# Fitting a helical minibinder to a plant SHSP domain

How does a helix grip a surface made mostly of loops? The site on this SHSP domain-containing protein from flowering plants (Mesangiospermae) mixes greasy side chains with charges and exposed backbone. A binder has to cover the greasy parts without leaving polar groups stranded, with neither water nor a partner.

Target sequence: MPLNEPMMNDKGSNSTPKHKKLKSIGLPKPRPQTCTDLVVSPEGAENQSVADVVDDGPIADWVKITVKETKNSFEVFALVPGLLRHEVRIQSDPAGRLIITGEPEQLDNPWGITPFKKIVSLPSRIDPLRTSAVISLHGRVFIRAPFEQ

The starting design, a 92-residue minibinder that meets the site with two helices: QSKAAQLAEFLRQLRLDLLRHAIKEQKKANKMRAKVKAKIAAGGGSYSEGQVAAMKAAAENKIDRMFSRMMKRLPKMFKRRMRRFLRRLAAQ

Structure prediction before any mutation:
């Protein structure tokens, strides 16, 4: 079977020059839902410095990602304007990496938006199996990533 | 600047303006959410679970409609800006 993924860290070890084998991680499936928990996006600068956010590929400076740490989780708020729900994908791993991918289907979209891939590096480990995402209309994304147990 | 570079910069500014509009609407949405949360808290438990759920759902529905109106308005504006830009570019 499969040899290995190029980006590998199967046990969350951060100092080992290990490379080969990544365990399958729990991927949240984004689900449209009627959320009744009036979740308020953070607007403060402190919330913007909790995590490192980088582009894998072309820079998408029209995408805003804000991270807030709560008692038992990270809450990630993404504005990906111009994208439909099915054009957004969210993946996570136990090392605290969140990947937010946007792929607009319409080549001539009126916004001029292009595909992007954001990698969010959270400052501590998470539990992908309990990570959830709500993708609201018009590119409003909320992700809750509980700390690992 | 080349025409290609001018087009790339124009498209970048369109995307940034789209984000600015989205941030503005999200701030309005957050204020609406905060007001409903405050109203529920001020009731001190006097609202039933069903009433609280209905208040939250009504707020989120209003927020969805607000965003939908924005996303209906913006394409016309952006298409007009694109046409003007392309005419200016062609006149060079």
């Amino acid at each position: 079977m499969p040899l290995n993924e190029p980006m590998m860290n199967d046990k969350g070890s951060n100092s080992t020059p290990k490379h080969k084998k990544l365990k399958s991680i729990g991927l949240p499936k984004p689900r449209p839902q009627t959320c009744t928990d009036l979740v308020v996006s953070p607007e403060g600068a402190e919330n913007q410095s909790v995590a490192d956010v980088v582009d894998d590929g072309p820079i998408a400076d029209w995408v805003k990602i804000t991270v807030k740490e709560t008692k038992n989780s990270f809450e990630v708020f993404a504005l990906v304007p111009g994208l439909l729900r099915h054009e957004v994908r969210i993946q996570s791993d136990p090392a605290g990496r969140l990947i937010i991918t946007g792929e607009p289907e319409q080549l001539d979209n009126p916004w001029g938006i292009t595909p992007f891939k954001k990698i969010v590096s959270l400052p501590s480990r998470i539990d992908p199996l309990r990570t959830s995402a709500v993708i609201s209309l018009h590119g409003r994304v909320f992700i809750r990533a509980p700390f690992e147990q | 600047q080349s025409k290609a570079a001018q087009l790339a910069e124009f498209l970048r500014q369109l995307r940034l303006d789209l984000l600015r509009h989205a941030i503005k609407e999200q701030k309005k949405a957050n204020k609406m959410r905060a007001k409903v949360k405050a109203k529920i808290a001020a009731g001190g438990g006097s609202y039933s679970e069903g009433q609280v759920a209905a208040m939250k759902a009504a707020a989120e529905n209003k927020i969805d409609r607000m965003f939908s109106r924005m996303m209906k308005r913006l394409p016309k504006m952006f298409k007009r800006r694109m046409r003007r830009f392309l005419r200016r570019l062609a006149a060079q």

All the complexes here are computer models, so every outcome is a prediction and none is a measurement. Each design makes one or two swaps in the best binder so far, the incumbent.

1. What happens with Leu18Ile in the first helix and Met71Tyr in the second? The design is a poorer predicted binder, and the starting sequence stays. Ile18 keeps leucine's contacts with target Pro81 and Trp111. Tyr71 still lies against target Trp111 and His138, adding Pro81 and a hydrogen bond to the Gly82 backbone, while binder Ala22 loses Pro81. The ring may crowd its neighbours, but either swap could be responsible.

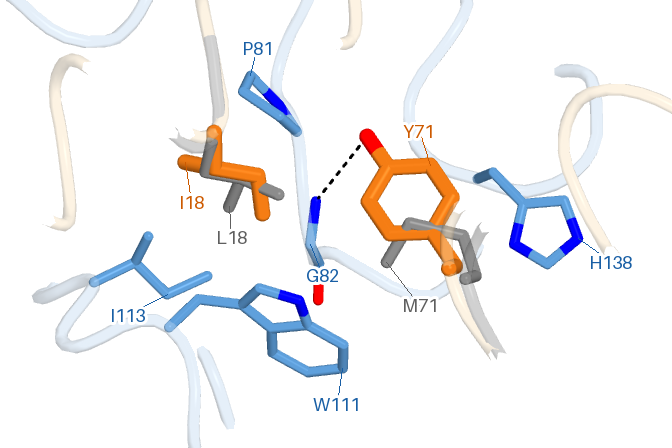
Leu18Ile and Met71Tyr near target Pro81, Trp111 and His138, with old side chains gray, new ones orange and target residues blue. These views use one predicted model apiece and draw its polar contacts as dashes; a bond that most other predictions lack is treated as absent in the text.

2. How do Leu19Phe and Lys27Tyr fare in the first helix? They bring a large predicted loss and are dropped. Leu19 sat among target Trp62, Lys64, Leu79 and Pro81, and Lys27 lay against target Glu43. The variant cannot be placed reliably, so there are no new contacts to read. Phenylalanine may be too bulky for leucine's niche, though the tyrosine also removes a charge beside an acid.

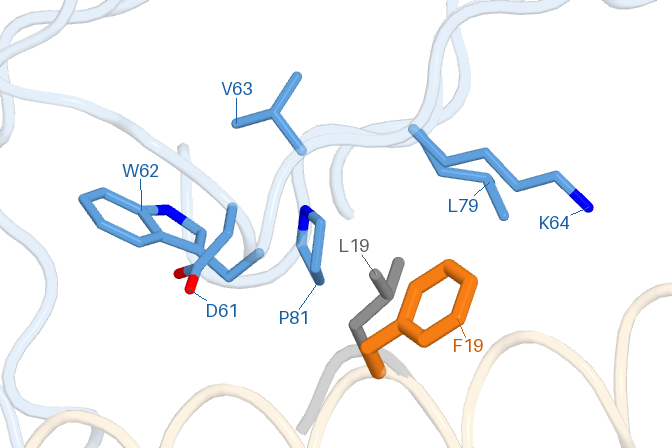
Leu19Phe, laid onto the earlier pose, near target Trp62, Lys64, Leu79 and Pro81.

3. What about Ser68Asp and Met82Arg, both in the second helix? The modelled interface improves, making this the incumbent. Asp68 keeps serine's hydrogen bond to target His138, and a carboxylate may be the stronger partner for that ring. Met82 had no lasting contact, whereas Arg82 bonds to the backbone of target Asn109. This design alone cannot divide the credit.

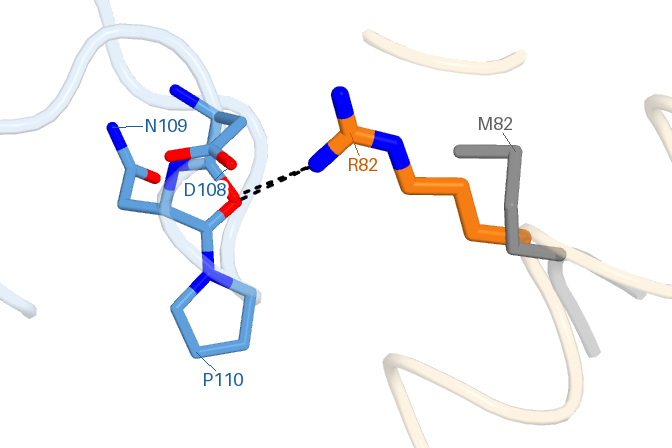
Met82Arg beside target Asp108, Asn109 and Pro110.

4. What does Ala22Phe do in the first helix? It is predicted to be beneficial and is carried forward. Alanine touched only target Pro81, while the ring spans Leu79, Pro81 and His138. Binder Gln26 gives up its contact with Leu79. The likely explanation is that phenylalanine covers a largely nonpolar patch too wide for a methyl group.

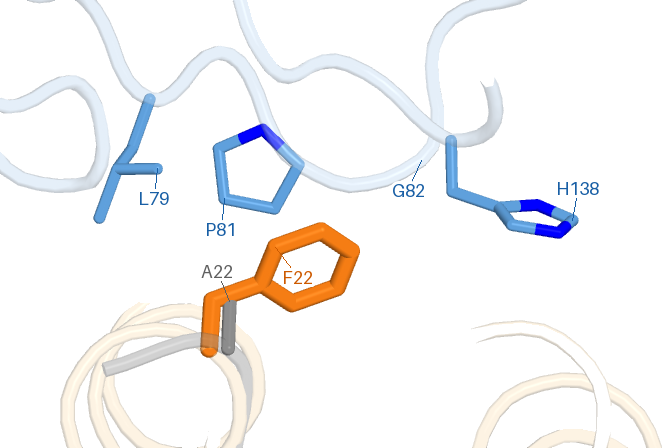
Ala22Phe among target Leu79, Pro81 and His138.

5. How does Leu74Ser play out in the second helix? The swap is predicted to be neutral, so the incumbent keeps leucine. Leu74 rested on target Trp111, and serine stays against it while adding a hydrogen bond. That bond may offset the lost greasy surface, or the position may simply contribute little.

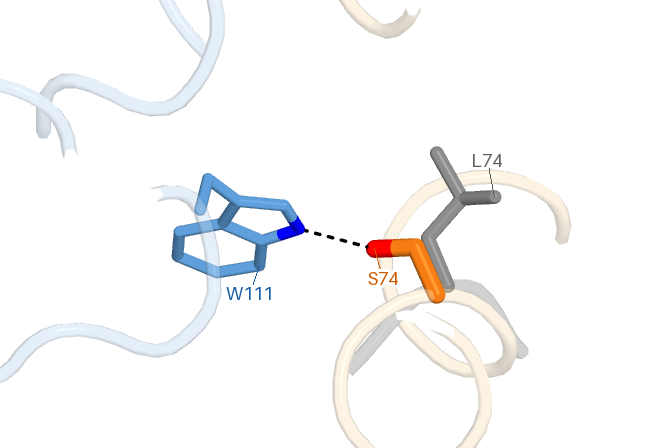
Leu74Ser next to target Trp111.

6. What if Arg82Met restores the original residue? The design ranks about the same, and Arg82 stays. Methionine gives up the hydrogen bond to the backbone of target Asn109 and finds nothing steady in its place. That bond therefore seems dispensable, which points to Asp68 as the likelier source of the predicted gain in design 3.

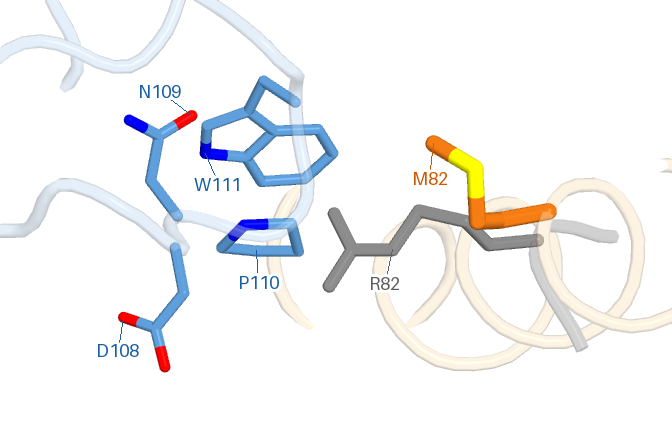
Arg82Met near target Asp108, Asn109 and Pro110.

7. Where does Phe22Gln leave the binder? It ranks worse, so phenylalanine remains. Glutamine still touches target Leu79 and Pro81, and trades the ring's contact with His138 for hydrogen bonds to the backbone of His138 and Gly139. An amide must shed water to make such bonds, and they apparently do not repay the loss of a broad nonpolar face.

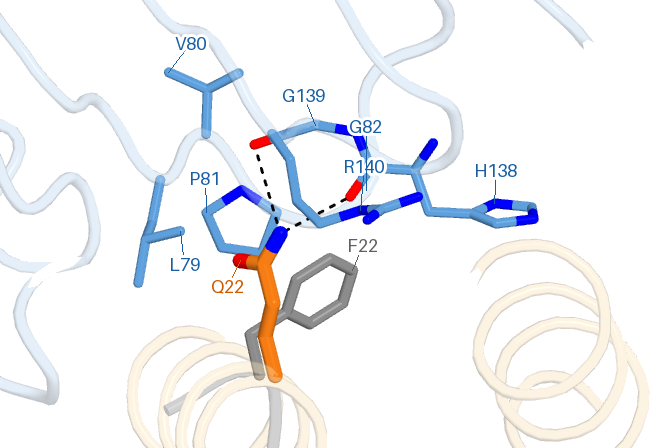
Phe22Gln among target Leu79, Pro81, His138 and Gly139.

8. What comes of Phe78Trp with Arg82Ser, late in the second helix? Predicted binding is essentially unchanged, and neither swap is kept. Trp78 lies on target Trp111 as phenylalanine did. Ser82 loses the bond to target Asn109, and binder Lys79 leaves target Pro110. Unless the effects cancel, the bigger ring adds little and position 82 is again forgiving.

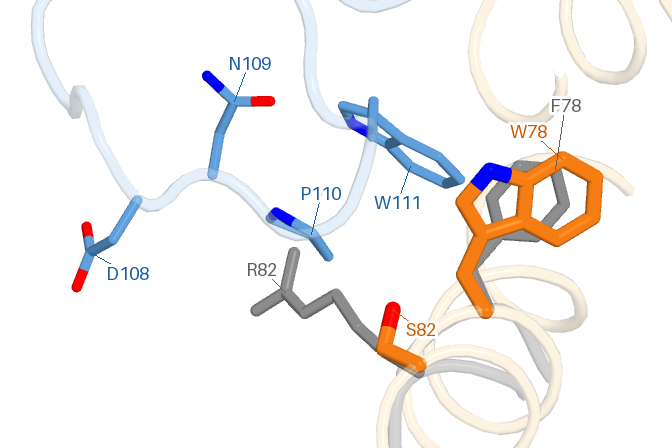
Phe78Trp and Arg82Ser beside target Asn109, Pro110 and Trp111.

9. How about Leu18Phe with Arg82Asn? The pair is predicted to be deleterious and is set aside. Phe18 keeps target Pro81 and Trp111 and reaches Gly82 and Ile113 too. Asn82 loses the bond to target Asn109 and only grazes Pro110. Since position 82 has tolerated other swaps, suspicion falls on Phe18, which may fit less well despite touching more.

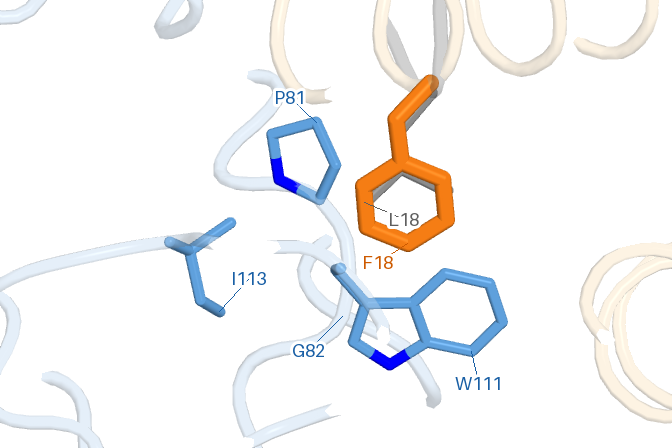
Leu18Phe among target Pro81, Gly82, Trp111 and Ile113.

10. What follows from Arg33Tyr in the first helix and Phe78Asp in the second? The design is a much poorer predicted binder, and the incumbent holds. Arg33 lay on target Leu38 and Val40, close to the like charge of Arg140, and Phe78 lay on target Trp111. No dependable pose emerges for the variant. Putting a carboxylate where a ring met tryptophan is plausibly costly, but the tyrosine may share the blame.

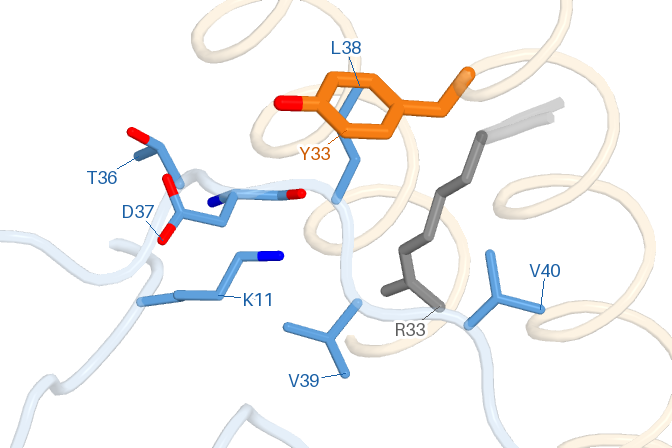
Arg33Tyr, laid onto the earlier pose, near target Leu38, Val39 and Val40.

11. What is the effect of Arg15Lys and Leu18Gln, a helical turn apart? The modelled interface deteriorates sharply, and both are discarded. Lys15 still touches target Trp62 and Gly112, but lacks arginine's contact with Ile113 and its hydrogen bond to the Gly112 backbone. Gln18 stays on target Trp111 and bonds to its backbone, yet lets go of Pro81. Binder Phe78, Lys79 and Arg82 also lose their contacts, suggesting that one or both swaps loosen the second helix's hold on this loop.

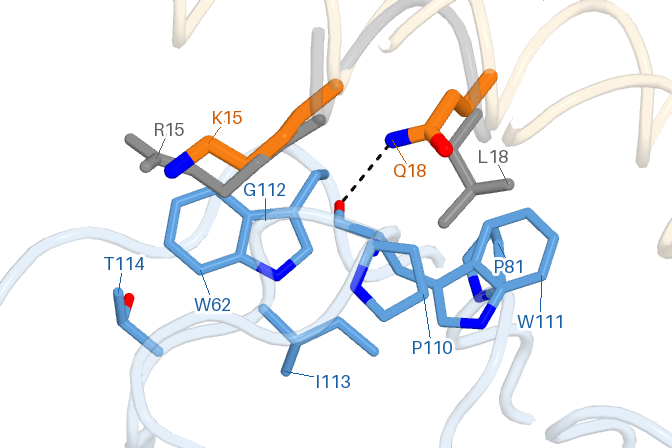
Arg15Lys and Leu18Gln near target Pro81, Trp111, Gly112 and Ile113.

12. And Leu18Val on its own? It ranks far worse, leaving Leu18 in place. Leucine bridged target Pro81 and Trp111, but here the shorter valine reaches only Pro81. Binder Phe78 and Lys79 again come away from target Trp111 and Pro110. Being greasy is apparently not enough at this position: leucine's length and branching seem to matter, and valine also suits a helix less well.

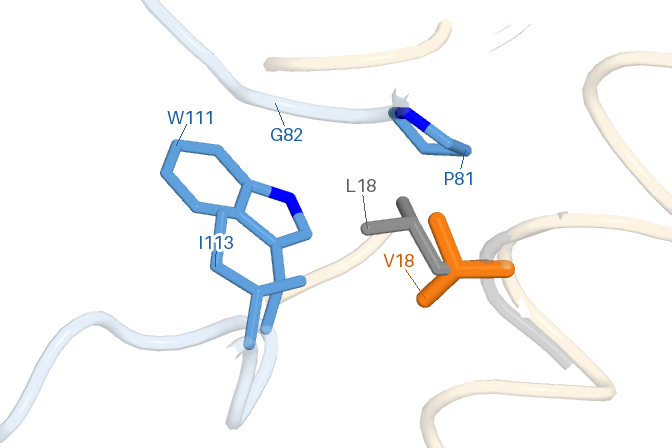
Leu18Val near target Pro81 and Trp111.

13. What do Leu11Lys in the first helix and Pro75Lys in the second bring? Together they give a predicted gain and form the new incumbent. Leu11 had no regular partner, whereas Lys11 touches target Gly112. Lys75 keeps proline's contacts with target Pro110 and Trp111. Binder Leu14 now meets Trp111 too, and the backbone of binder Arg15 hydrogen-bonds to that tryptophan's backbone. Removing a proline may relax the helix around this loop, though neither swap is tested alone.

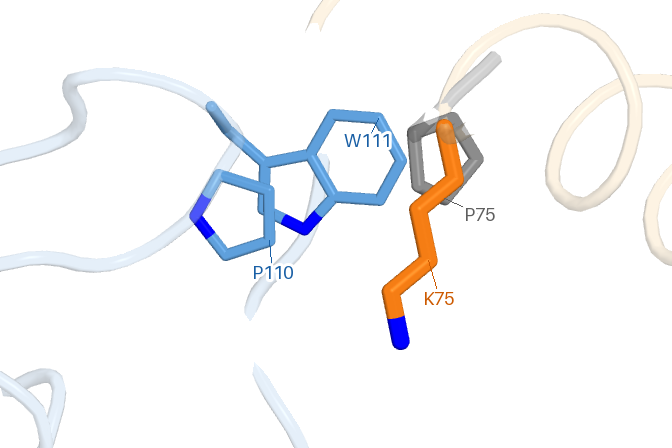
Pro75Lys against target Pro110 and Trp111.

14. How does the binder respond to Phe22Leu, with Lys56Gln in the second helix? Its modelled interface deteriorates, so neither is adopted. In the incumbent, Phe22 reaches target Arg140 as well as Leu79, Pro81 and His138, while leucine retains only Pro81. Gln56 exchanges lysine's contacts with target Thr36 and Leu38 for Cys35. Reduced coverage at position 22 is a plausible cause, but Gln56 may contribute.

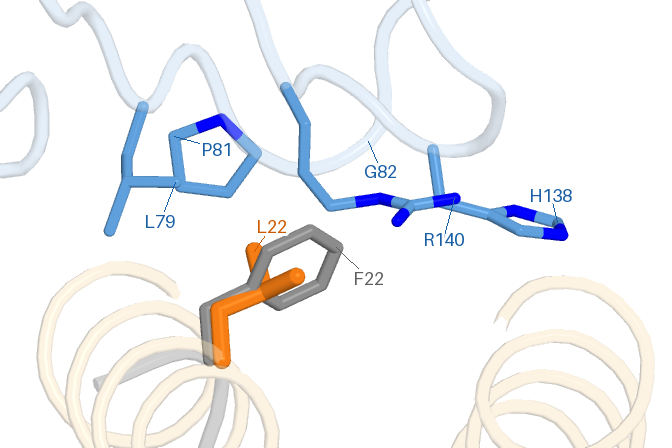
Phe22Leu near target Leu79, Pro81, His138 and Arg140.

15. What about Phe22Glu with Lys37Arg, further along the first helix? The result is a predicted loss, and the incumbent is unchanged. Glu22 touches target Leu79 and Pro81 but misses His138 and Arg140, forming no salt bridge. Arg37 stays on target Leu38 and adds a bond to its backbone. An unpaired charge on a greasy patch looks the likelier culprit.

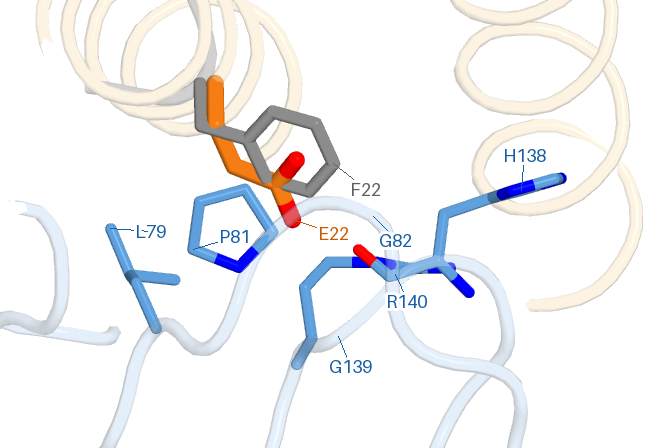
Phe22Glu near target Leu79, Pro81, His138 and Arg140.

16. What happens when Leu18Val is paired with Phe22Gly? The pair is predicted to be strongly deleterious and is not kept. Gly22 merely brushes target Leu79, leaving the rest of the ring's patch behind. Val18 touches both target Pro81 and Trp111 this time, so a missing tryptophan contact may not fully explain valine's showing. Binder Lys11 and Leu14 lose target Gly112 and Trp111. Valine was already costly alone, so glycine's share is uncertain.

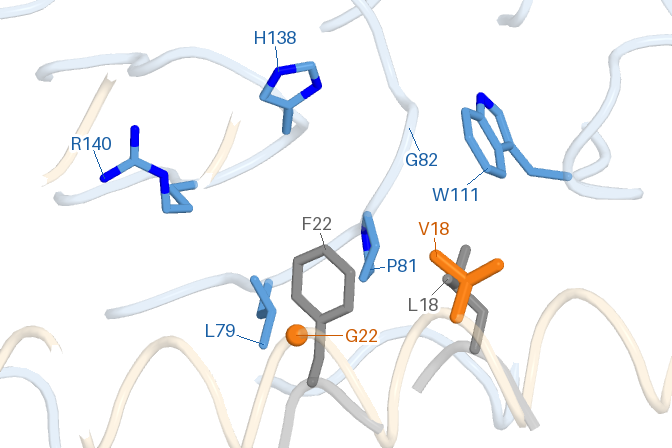
Leu18Val and Phe22Gly near target Leu79, Pro81, Trp111 and His138.

The best binder overall is design 13, which carries Leu11Lys, Ala22Phe, Ser68Asp, Pro75Lys and Met82Arg. It is a far better predicted binder than the start, and its interface is modelled with confidence.

Final sequence: QSKAAQLAEFKRQLRLDLLRHFIKEQKKANKMRAKVKAKIAAGGGSYSEGQVAAMKAAAENKIDRMFDRMMKRLKKMFKRRRRRFLRRLAAQ

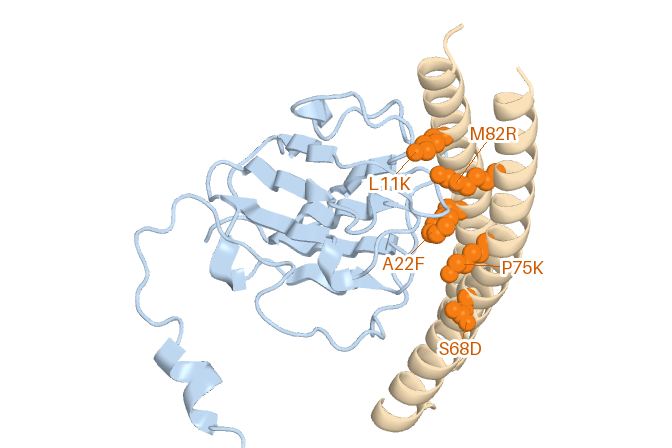
The final complex, with the target pale blue, the binder pale orange and the side chains that differ from the start as orange spheres.

So what does this target want? The predictions favor close nonpolar cover of its Leu79, Pro81 and Trp111. The clearest evidence is for leucine at binder position 18 and phenylalanine at 22, since every design that replaces either ranks worse. Paired swaps give more tentative support to Arg15 against the target's Gly112 loop, Leu19 beside its Trp62, Met71 and an aromatic residue at 78 against its Trp111, and Asp68 facing its His138. Lysines at binder positions 11 and 75 are favored as a pair.

Binder positions 74 and 82 look tolerant, even though Arg82 forms a salt bridge with target Asp108 in the final model. The predictions argue against shortening binder Leu18, replacing Phe22 with something small or polar and, less certainly, adding bulk at 18 or 19 or an acid at 78. On this surface, an extra hydrogen bond is not expected to make up for losing a well-fitted nonpolar side chain at the centre.